Mutations in a minibinder directed at a Bacteroidota DUF1844 protein

A methionine at the very start of the chain marks the binding site on the target, a DUF1844 domain-containing protein from Bacteroidota. The rest of the site is mostly helical and mixes hydrophobic side chains with glutamates and small residues. All structures and binding outcomes described here are computed predictions, not measurements.

Target sequence: MKLPVFKNLAKNVSIEAMETALEVLEVYADSPAVKEPEQEVIGEMISNICGAMEMKQMMEEEGLDERTAANTFMQRVMGSIDK

Starting binder, 87 residues: SNNESDEERMQRVIDALLNNPQLRAVYDEMLRDVTSAQRNGGMTFTEIVKKYAAVIMERVGKSEEDARGIAVVALFGAIEEVRAARQ

Computed backbone of the complex, before any changes:
Amino acid sequence: MKLPVFKNLAKNVSIEAMETALEVLEVYADSPAVKEPEQEVIGEMISNICGAMEMKQMMEEEGLDERTAANTFMQRVMGSIDK
Amino acid sequence: SNNESDEERMQRVIDALLNNPQLRAVYDEMLRDVTSAQRNGGMTFTEIVKKYAAVIMERVGKSEEDARGIAVVALFGAIEEVRAARQ
Repeated sequence: MKLPVFKNLAKNVSIEAMETALEVLEVYADSPAVKEPEQEVIGEMISNICGAMEMKQMMEEEGLDERTAANTFMQRVMGSIDK
Repeated sequence: SNNESDEERMQRVIDALLNNPQLRAVYDEMLRDVTSAQRNGGMTFTEIVKKYAAVIMERVGKSEEDARGIAVVALFGAIEEVRAARQ
């Protein structure tokens, strides 16, 4: 996971655009022509985009900037684990 | 914790997930699906997140929002674990 990429996506990219990117990446990765090293990179991209979408939703609902949202996301996941 | 890097904080969250017995069981199932997806195709990572968010809601009793967050963090951990195992 690459937190600078994660935060940059949440700051600069709409949830709709990220959803579209996920659709494209999933179809791309489904091809047998896409080899294991490329699958690993695409998997990492998808996981970062999924995290950025969750964080962006929180930013919009709660009025947080991306730095605060990243810290808040991690704290809330930790708190939900402990419940 | 106040002086942790973001990467260190995320690792603490992953470690807490793995030390929770209910979530560890879900993580181990997710890890199999991630391993299979990287070798053979099969499920997409988006499908894996959706599947295991639902499992966390039903089996562990988390809200949808909490379950999605946990599933995303679990995916990060699983991808790293598969990568480390390939050395």

The binder meets the target mainly through helices 1 and 4. Each design is made from, and compared with, the template, meaning the best design so far. The starting binder is the first template.

The first design carries R9H/T46V, and its predicted affinity shows no real departure from the template. On binder helix 1, histidine keeps the arginine's hydrogen bond to target N71 and its contact with M74. On helix 3, valine gives up the threonine hydroxyl but lies against target L22 and E26, with a backbone hydrogen bond to E26. Neither mutation is kept.

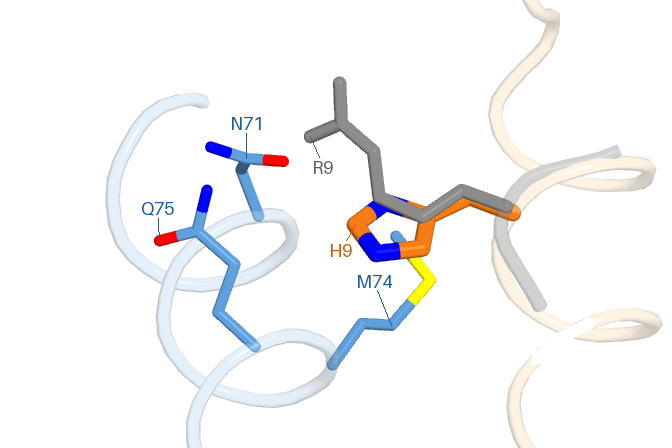
R9H beside target N71, M74 and Q75, with the old side chain in gray, the new one in orange and target residues in blue. These views use one predicted model apiece and draw its polar contacts as dashes; the discussion ignores those that don't recur across predictions.

In the next design, I70L/L75F is predicted to make the binder stickier toward the target. Both positions lie on helix 4. Residue 70 shifts from target I81 to V77, while the ring at 75 keeps the contact with target S47 and also reaches I46. Elsewhere, binder N20 gains a hydrogen bond to target D82, and binder E80 to the backbone of target M1. Fuller hydrophobic packing is a plausible cause, though neither mutation can be credited alone. This design becomes the template.

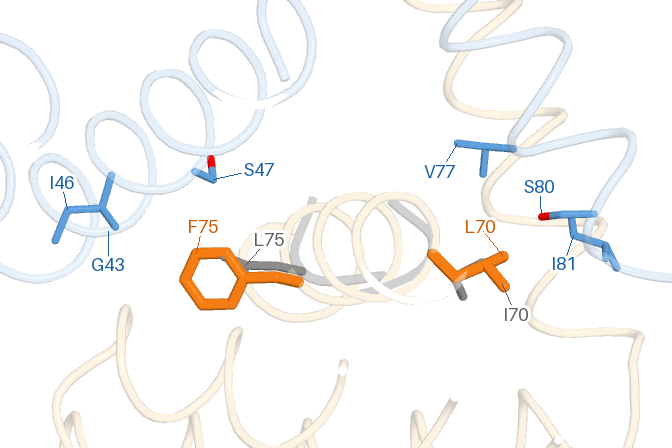
I70L/L75F with target G43, I46, S47, V77, S80 and I81.

Here R12Y/N20L is examined, and modelled binding is diminished. Tyrosine on helix 1 settles against target M78, which the arginine only grazed. In the following loop, leucine still touches target I81 but cannot reproduce the asparagine's hydrogen bonds to D82 and the I81 backbone. That loss may outweigh the added packing, and the pair is dropped.

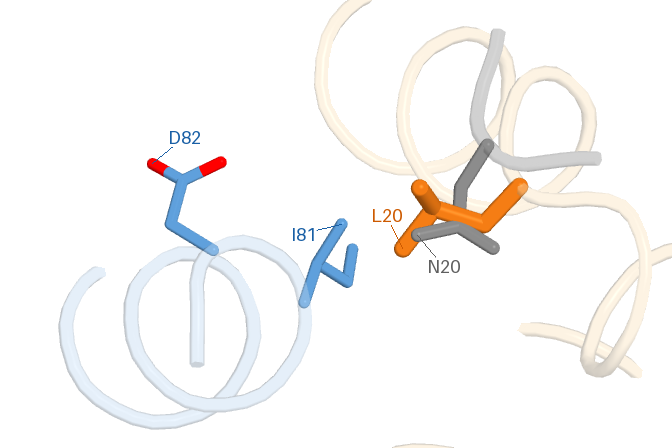
N20L beside target I81 and D82.

In the L70R/I79W variant, predicted recognition of the target is far poorer than in the template. Beforehand, these helix 4 residues rest on the target, L70 against V77 and I79 against G43 and E44. The variant cannot be placed reliably, so there are no new contacts to interpret. A charge beside a hydrophobic patch or an oversized ring could each be responsible. The template stands.

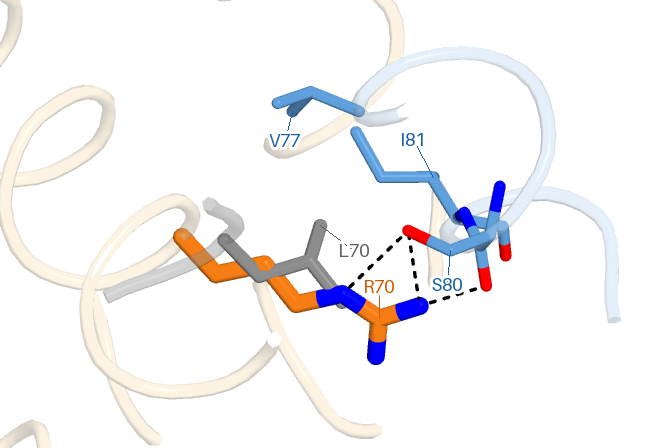
L70R with target V77, S80 and I81.

For D6E, computed affinity stays about level with the template. Either acid at this helix 1 position touches target L3 and forms a salt bridge with K7, suggesting that the site accommodates an extra methylene without profiting from it. The binder retains D6.

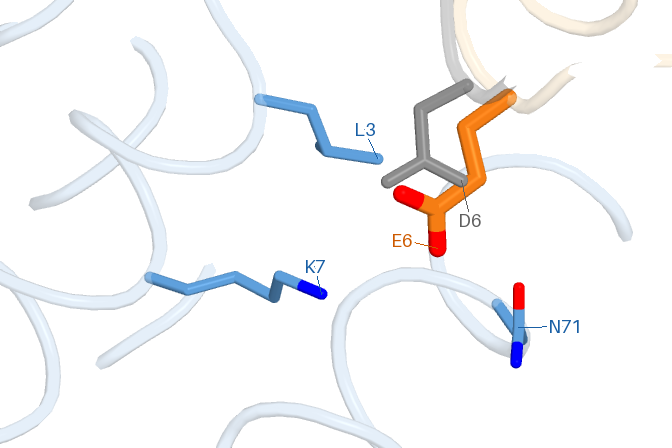
D6E near target L3, K7 and N71.

On its own, L70R renders the binder far less sticky in the prediction. Arginine leaves target V77 and instead lies against S80 and hydrogen-bonds to it. Binder N20 loses its hydrogen bond to target D82, and binder K62 its bond to the target S80 backbone. The long, charged side chain appears to disturb the hold on the target's C-terminal end. It is enough to cause a large decline without I79W, and is not kept.

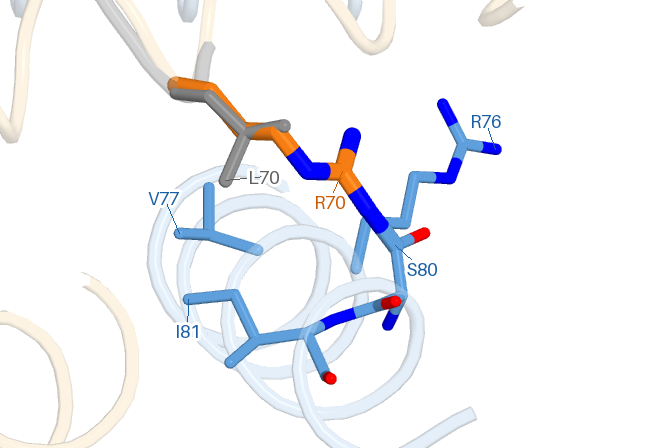
L70R among target R76, V77, S80 and I81.

Next A16G is examined, and predicted binding is essentially unaffected. The alanine methyl on helix 1 touches target M78, whereas glycine only brushes I81. That small contact seems dispensable, perhaps because binder V13 also covers M78. The template keeps alanine.

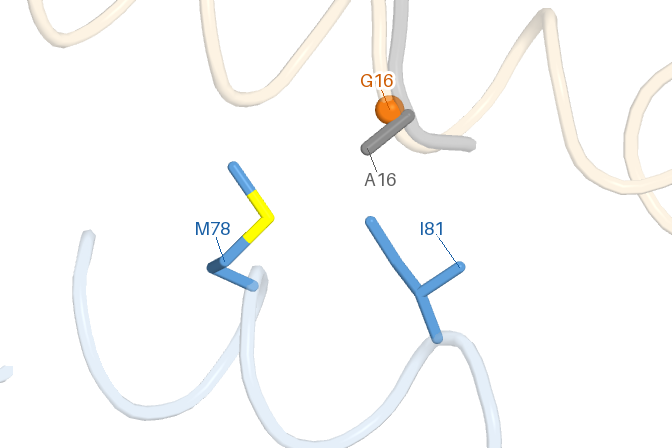
A16G beside target M78 and I81.

In the R12W variant, modelled recognition is about equal to that of the template. Tryptophan, like arginine, only skims target M78, so the large ring on helix 1 apparently buries little additional surface. The mutation is not carried forward.

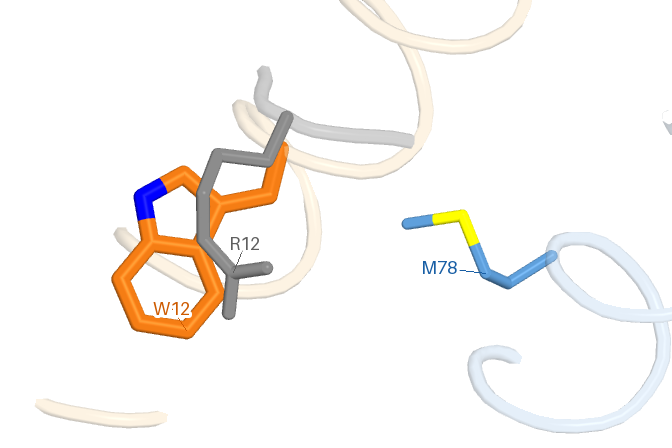
R12W next to target M78.

For E80D, predicted affinity improves over the template. The shorter acid on helix 4 preserves the hydrogen bond to the backbone of target M1, and binder D6 gains contact with target M74. Aspartate also sits near the like charge of target E44, which would ordinarily be unfavorable, so the contacts do not clearly explain the gain. E80D joins I70L/L75F in the template.

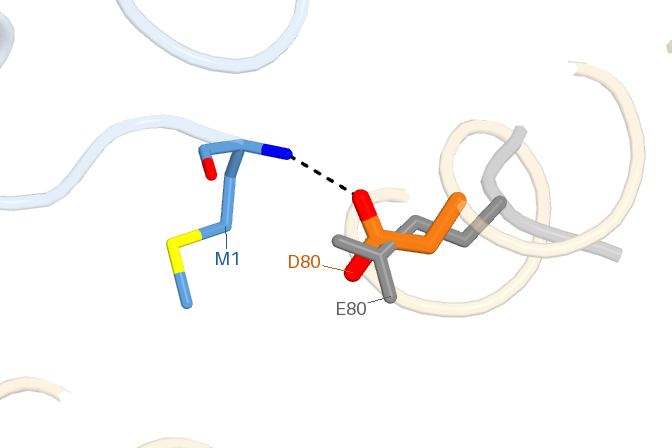
E80D next to target M1.

In the following design, L23V/R86L is expected to leave the binder less sticky. Valine on helix 2 does not sustain the leucine's contact with target I81. Near the end of helix 4, L86 still touches target E36 and E40 but lacks the arginine's salt bridges to them and its contact with P37. Either loss could matter, and neither mutation is kept.

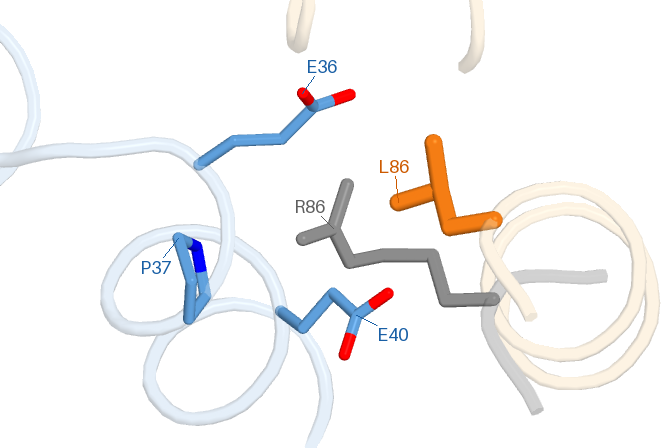
R86L with target E36, P37 and E40.

Here F76G is examined, and computed binding is enhanced. The phenylalanine on helix 4 lies against target M1, S47 and G51, while glycine makes only glancing contact with M1 and S47. Contacts shift elsewhere: binder D6 moves from target M74 to P4, and binder T44 and T46 engage target E26 more fully as binder F45 loses its backbone bond there. Although glycine usually destabilizes a helix, removing the ring may let the binder seat itself better as a whole. F76G enters the template.

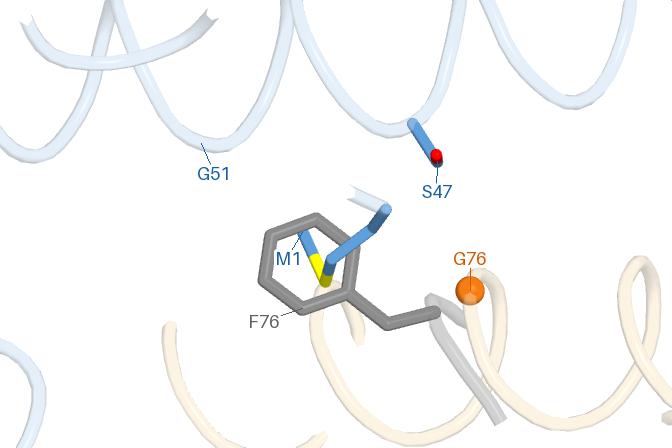
F76G beside target M1, S47 and G51.

In the F75Q variant, predicted recognition is far poorer than in the template. Phenylalanine spans target G43, I46 and S47, whereas glutamine scarcely reaches S47. Binder Q38 and V82 also lose hold of target E40. A flexible polar side chain is probably a poor substitute for a flat ring on this shallow, largely nonpolar surface. F75 stays.

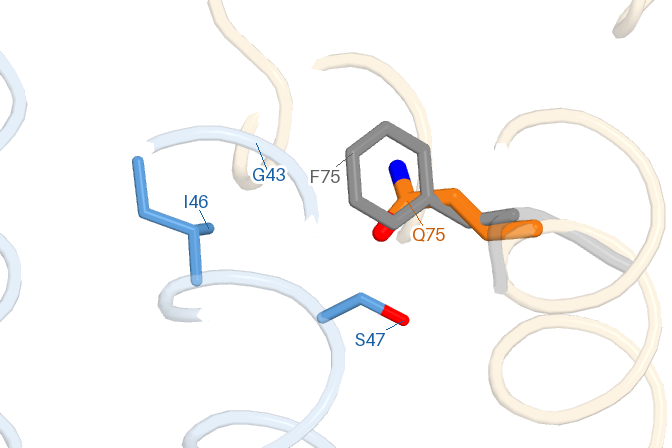
F75Q with target G43, I46 and S47.

For G76N, modelled affinity declines steeply from the template. Asparagine restores packing against target M1 and S47 and adds a hydrogen bond to S47, yet the neighboring binder F75 loses contact with target G43. As with phenylalanine, a side chain at 76 may prop the helices apart, costing more than its own contacts return. Glycine is retained.

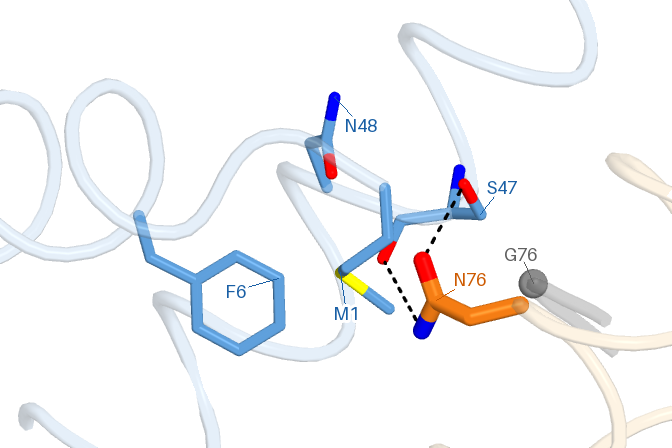
G76N among target M1, F6, S47 and N48.

Together, E65R/G76I is predicted to make the binder far less sticky. On helix 4, binder E65 sits near the like charge of target E62 but forms a salt bridge with target R76; arginine replaces that bridge with a pairing of positive charges. Isoleucine at 76 presses on target M1, and binder D6, R12 and Q38 lose contacts. Repulsion and renewed crowding are both plausible, and this design does not separate them. The template is unchanged.

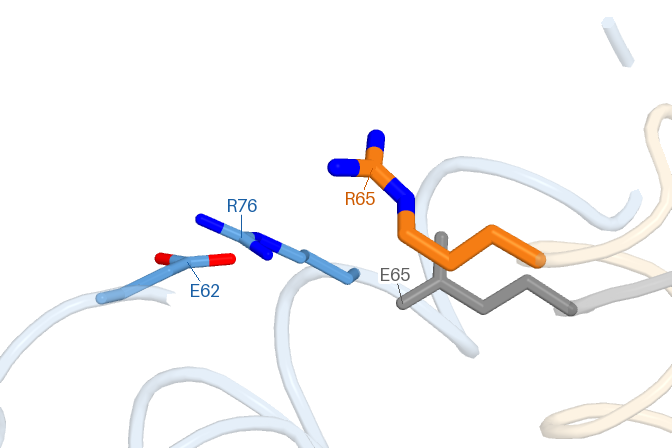
E65R near target E62 and R76.

Next F75S is examined, and predicted binding is greatly diminished. Serine loses the ring's contacts with target G43 and I46 and only grazes S47, while binder Q38 and V82 again part from target E40. The resemblance to F75Q suggests that this position needs hydrophobic bulk, which neither polar residue supplies. The mutation is dropped.

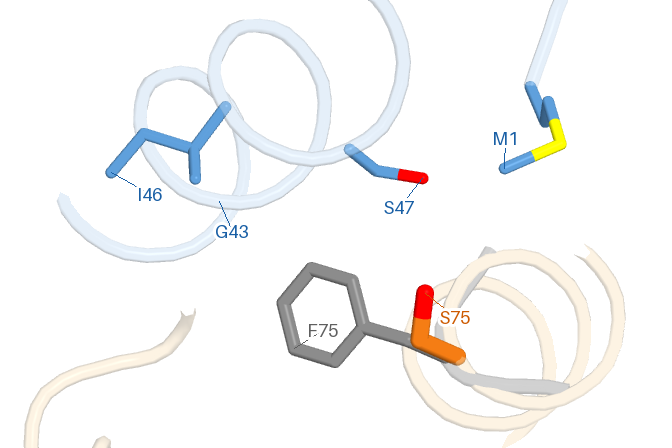
F75S with target M1, G43, I46 and S47.

In the D66E/I79H variant, computed recognition falls far below that of the template. Both mutations lie on helix 4. Glutamate at 66 preserves the contact with target S80 and the salt bridge to K83. Histidine at 79 stays against target G43 and E44 and adds packing and a backbone hydrogen bond at E40, but binder Q38 and V82 lose E40, and binder F75 loses G43. These shifts make histidine the likelier cause, although it is not tested alone. Neither mutation is kept.

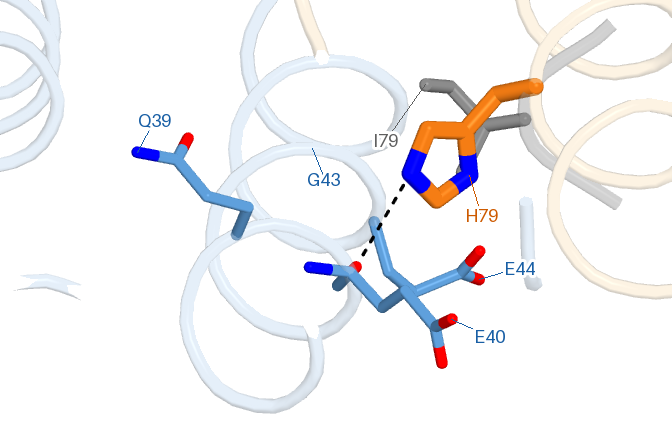
I79H beside target Q39, E40, G43 and E44.

For R86L alone, predicted affinity declines from the template. As in the earlier pairing with L23V, leucine remains against target E36 and E40 but forfeits the salt bridges and the P37 contact. With binder L23 intact, the result suggests that this acidic patch rewards positive charge beyond simple packing. R86 is retained.

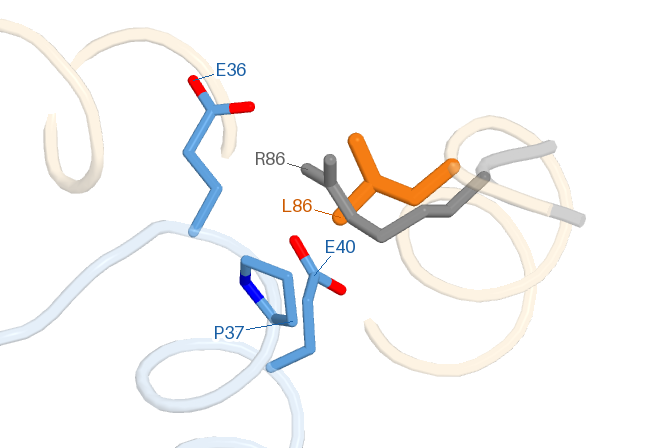
R86L near target E36, P37 and E40.

In this design, R9Q/T46V leaves the binder about as sticky as the template, by prediction. Glutamine on helix 1 keeps contact with target M74 but loses the hydrogen bond and packing at N71. Valine on helix 3 loses the hydrogen bonding to target E26, still touches L22 and E26, and reaches target I46. The lost bonds may contribute little, or the added packing may offset them. The template stands.

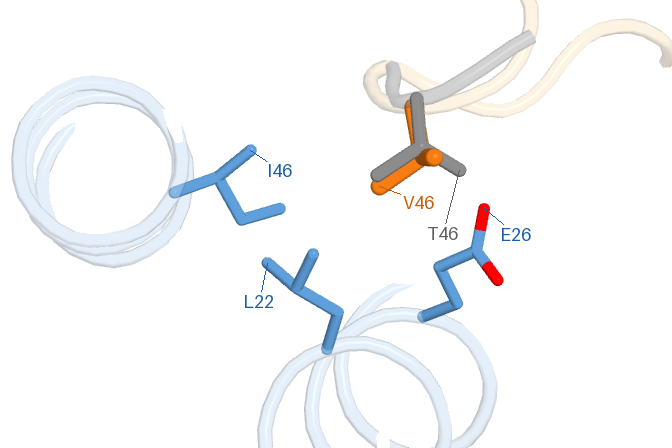
T46V with target L22, E26 and I46.

The best design overall is I70L/L75F/F76G/E80D, with all of its mutations on helix 4. It is predicted to bind far better than the starting binder, and its interface is modelled with confidence.

Final sequence: SNNESDEERMQRVIDALLNNPQLRAVYDEMLRDVTSAQRNGGMTFTEIVKKYAAVIMERVGKSEEDARGLAVVAFGGAIDEVRAARQ

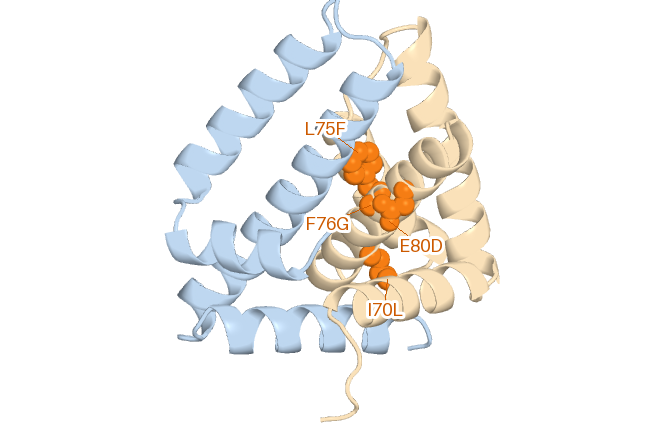
The whole final complex, with the target in pale blue, the binder in pale orange and the side chains that differ from the start as orange spheres.

Against this target, the predictions favor a helix 4 that fits closely along the target helix bearing G43, I46 and S47. Binder position 75 does best with a large hydrophobic side chain, phenylalanine among those tried, and its neighbor 76 with glycine. Aspartate is preferred to glutamate at 80, for reasons the contacts leave open. Position 70 favors an aliphatic residue over arginine, even though L70 is not among the steady contacts of the final complex. Isoleucine is the safer choice at 79, although its ring-bearing replacements are tested only alongside other mutations.

Around this center, the favored designs pair binder R86 with target E36 and E40. They also keep binder E65 opposite target R76, and binder N20 and L23 against target I81, though the evidence for those positions comes from double mutations. On helix 1, binder M10 and V13 cover a methionine-rich surface but are never varied, while D6E, A16G, R12W and the paired changes at 9 and 46 make little predicted difference. The predictions argue against polar residues at 75, added bulk at 76, arginine at 70 and loss of the positive charge at 86, and they suggest that a new hydrogen bond is a poor trade when it displaces neighboring contacts.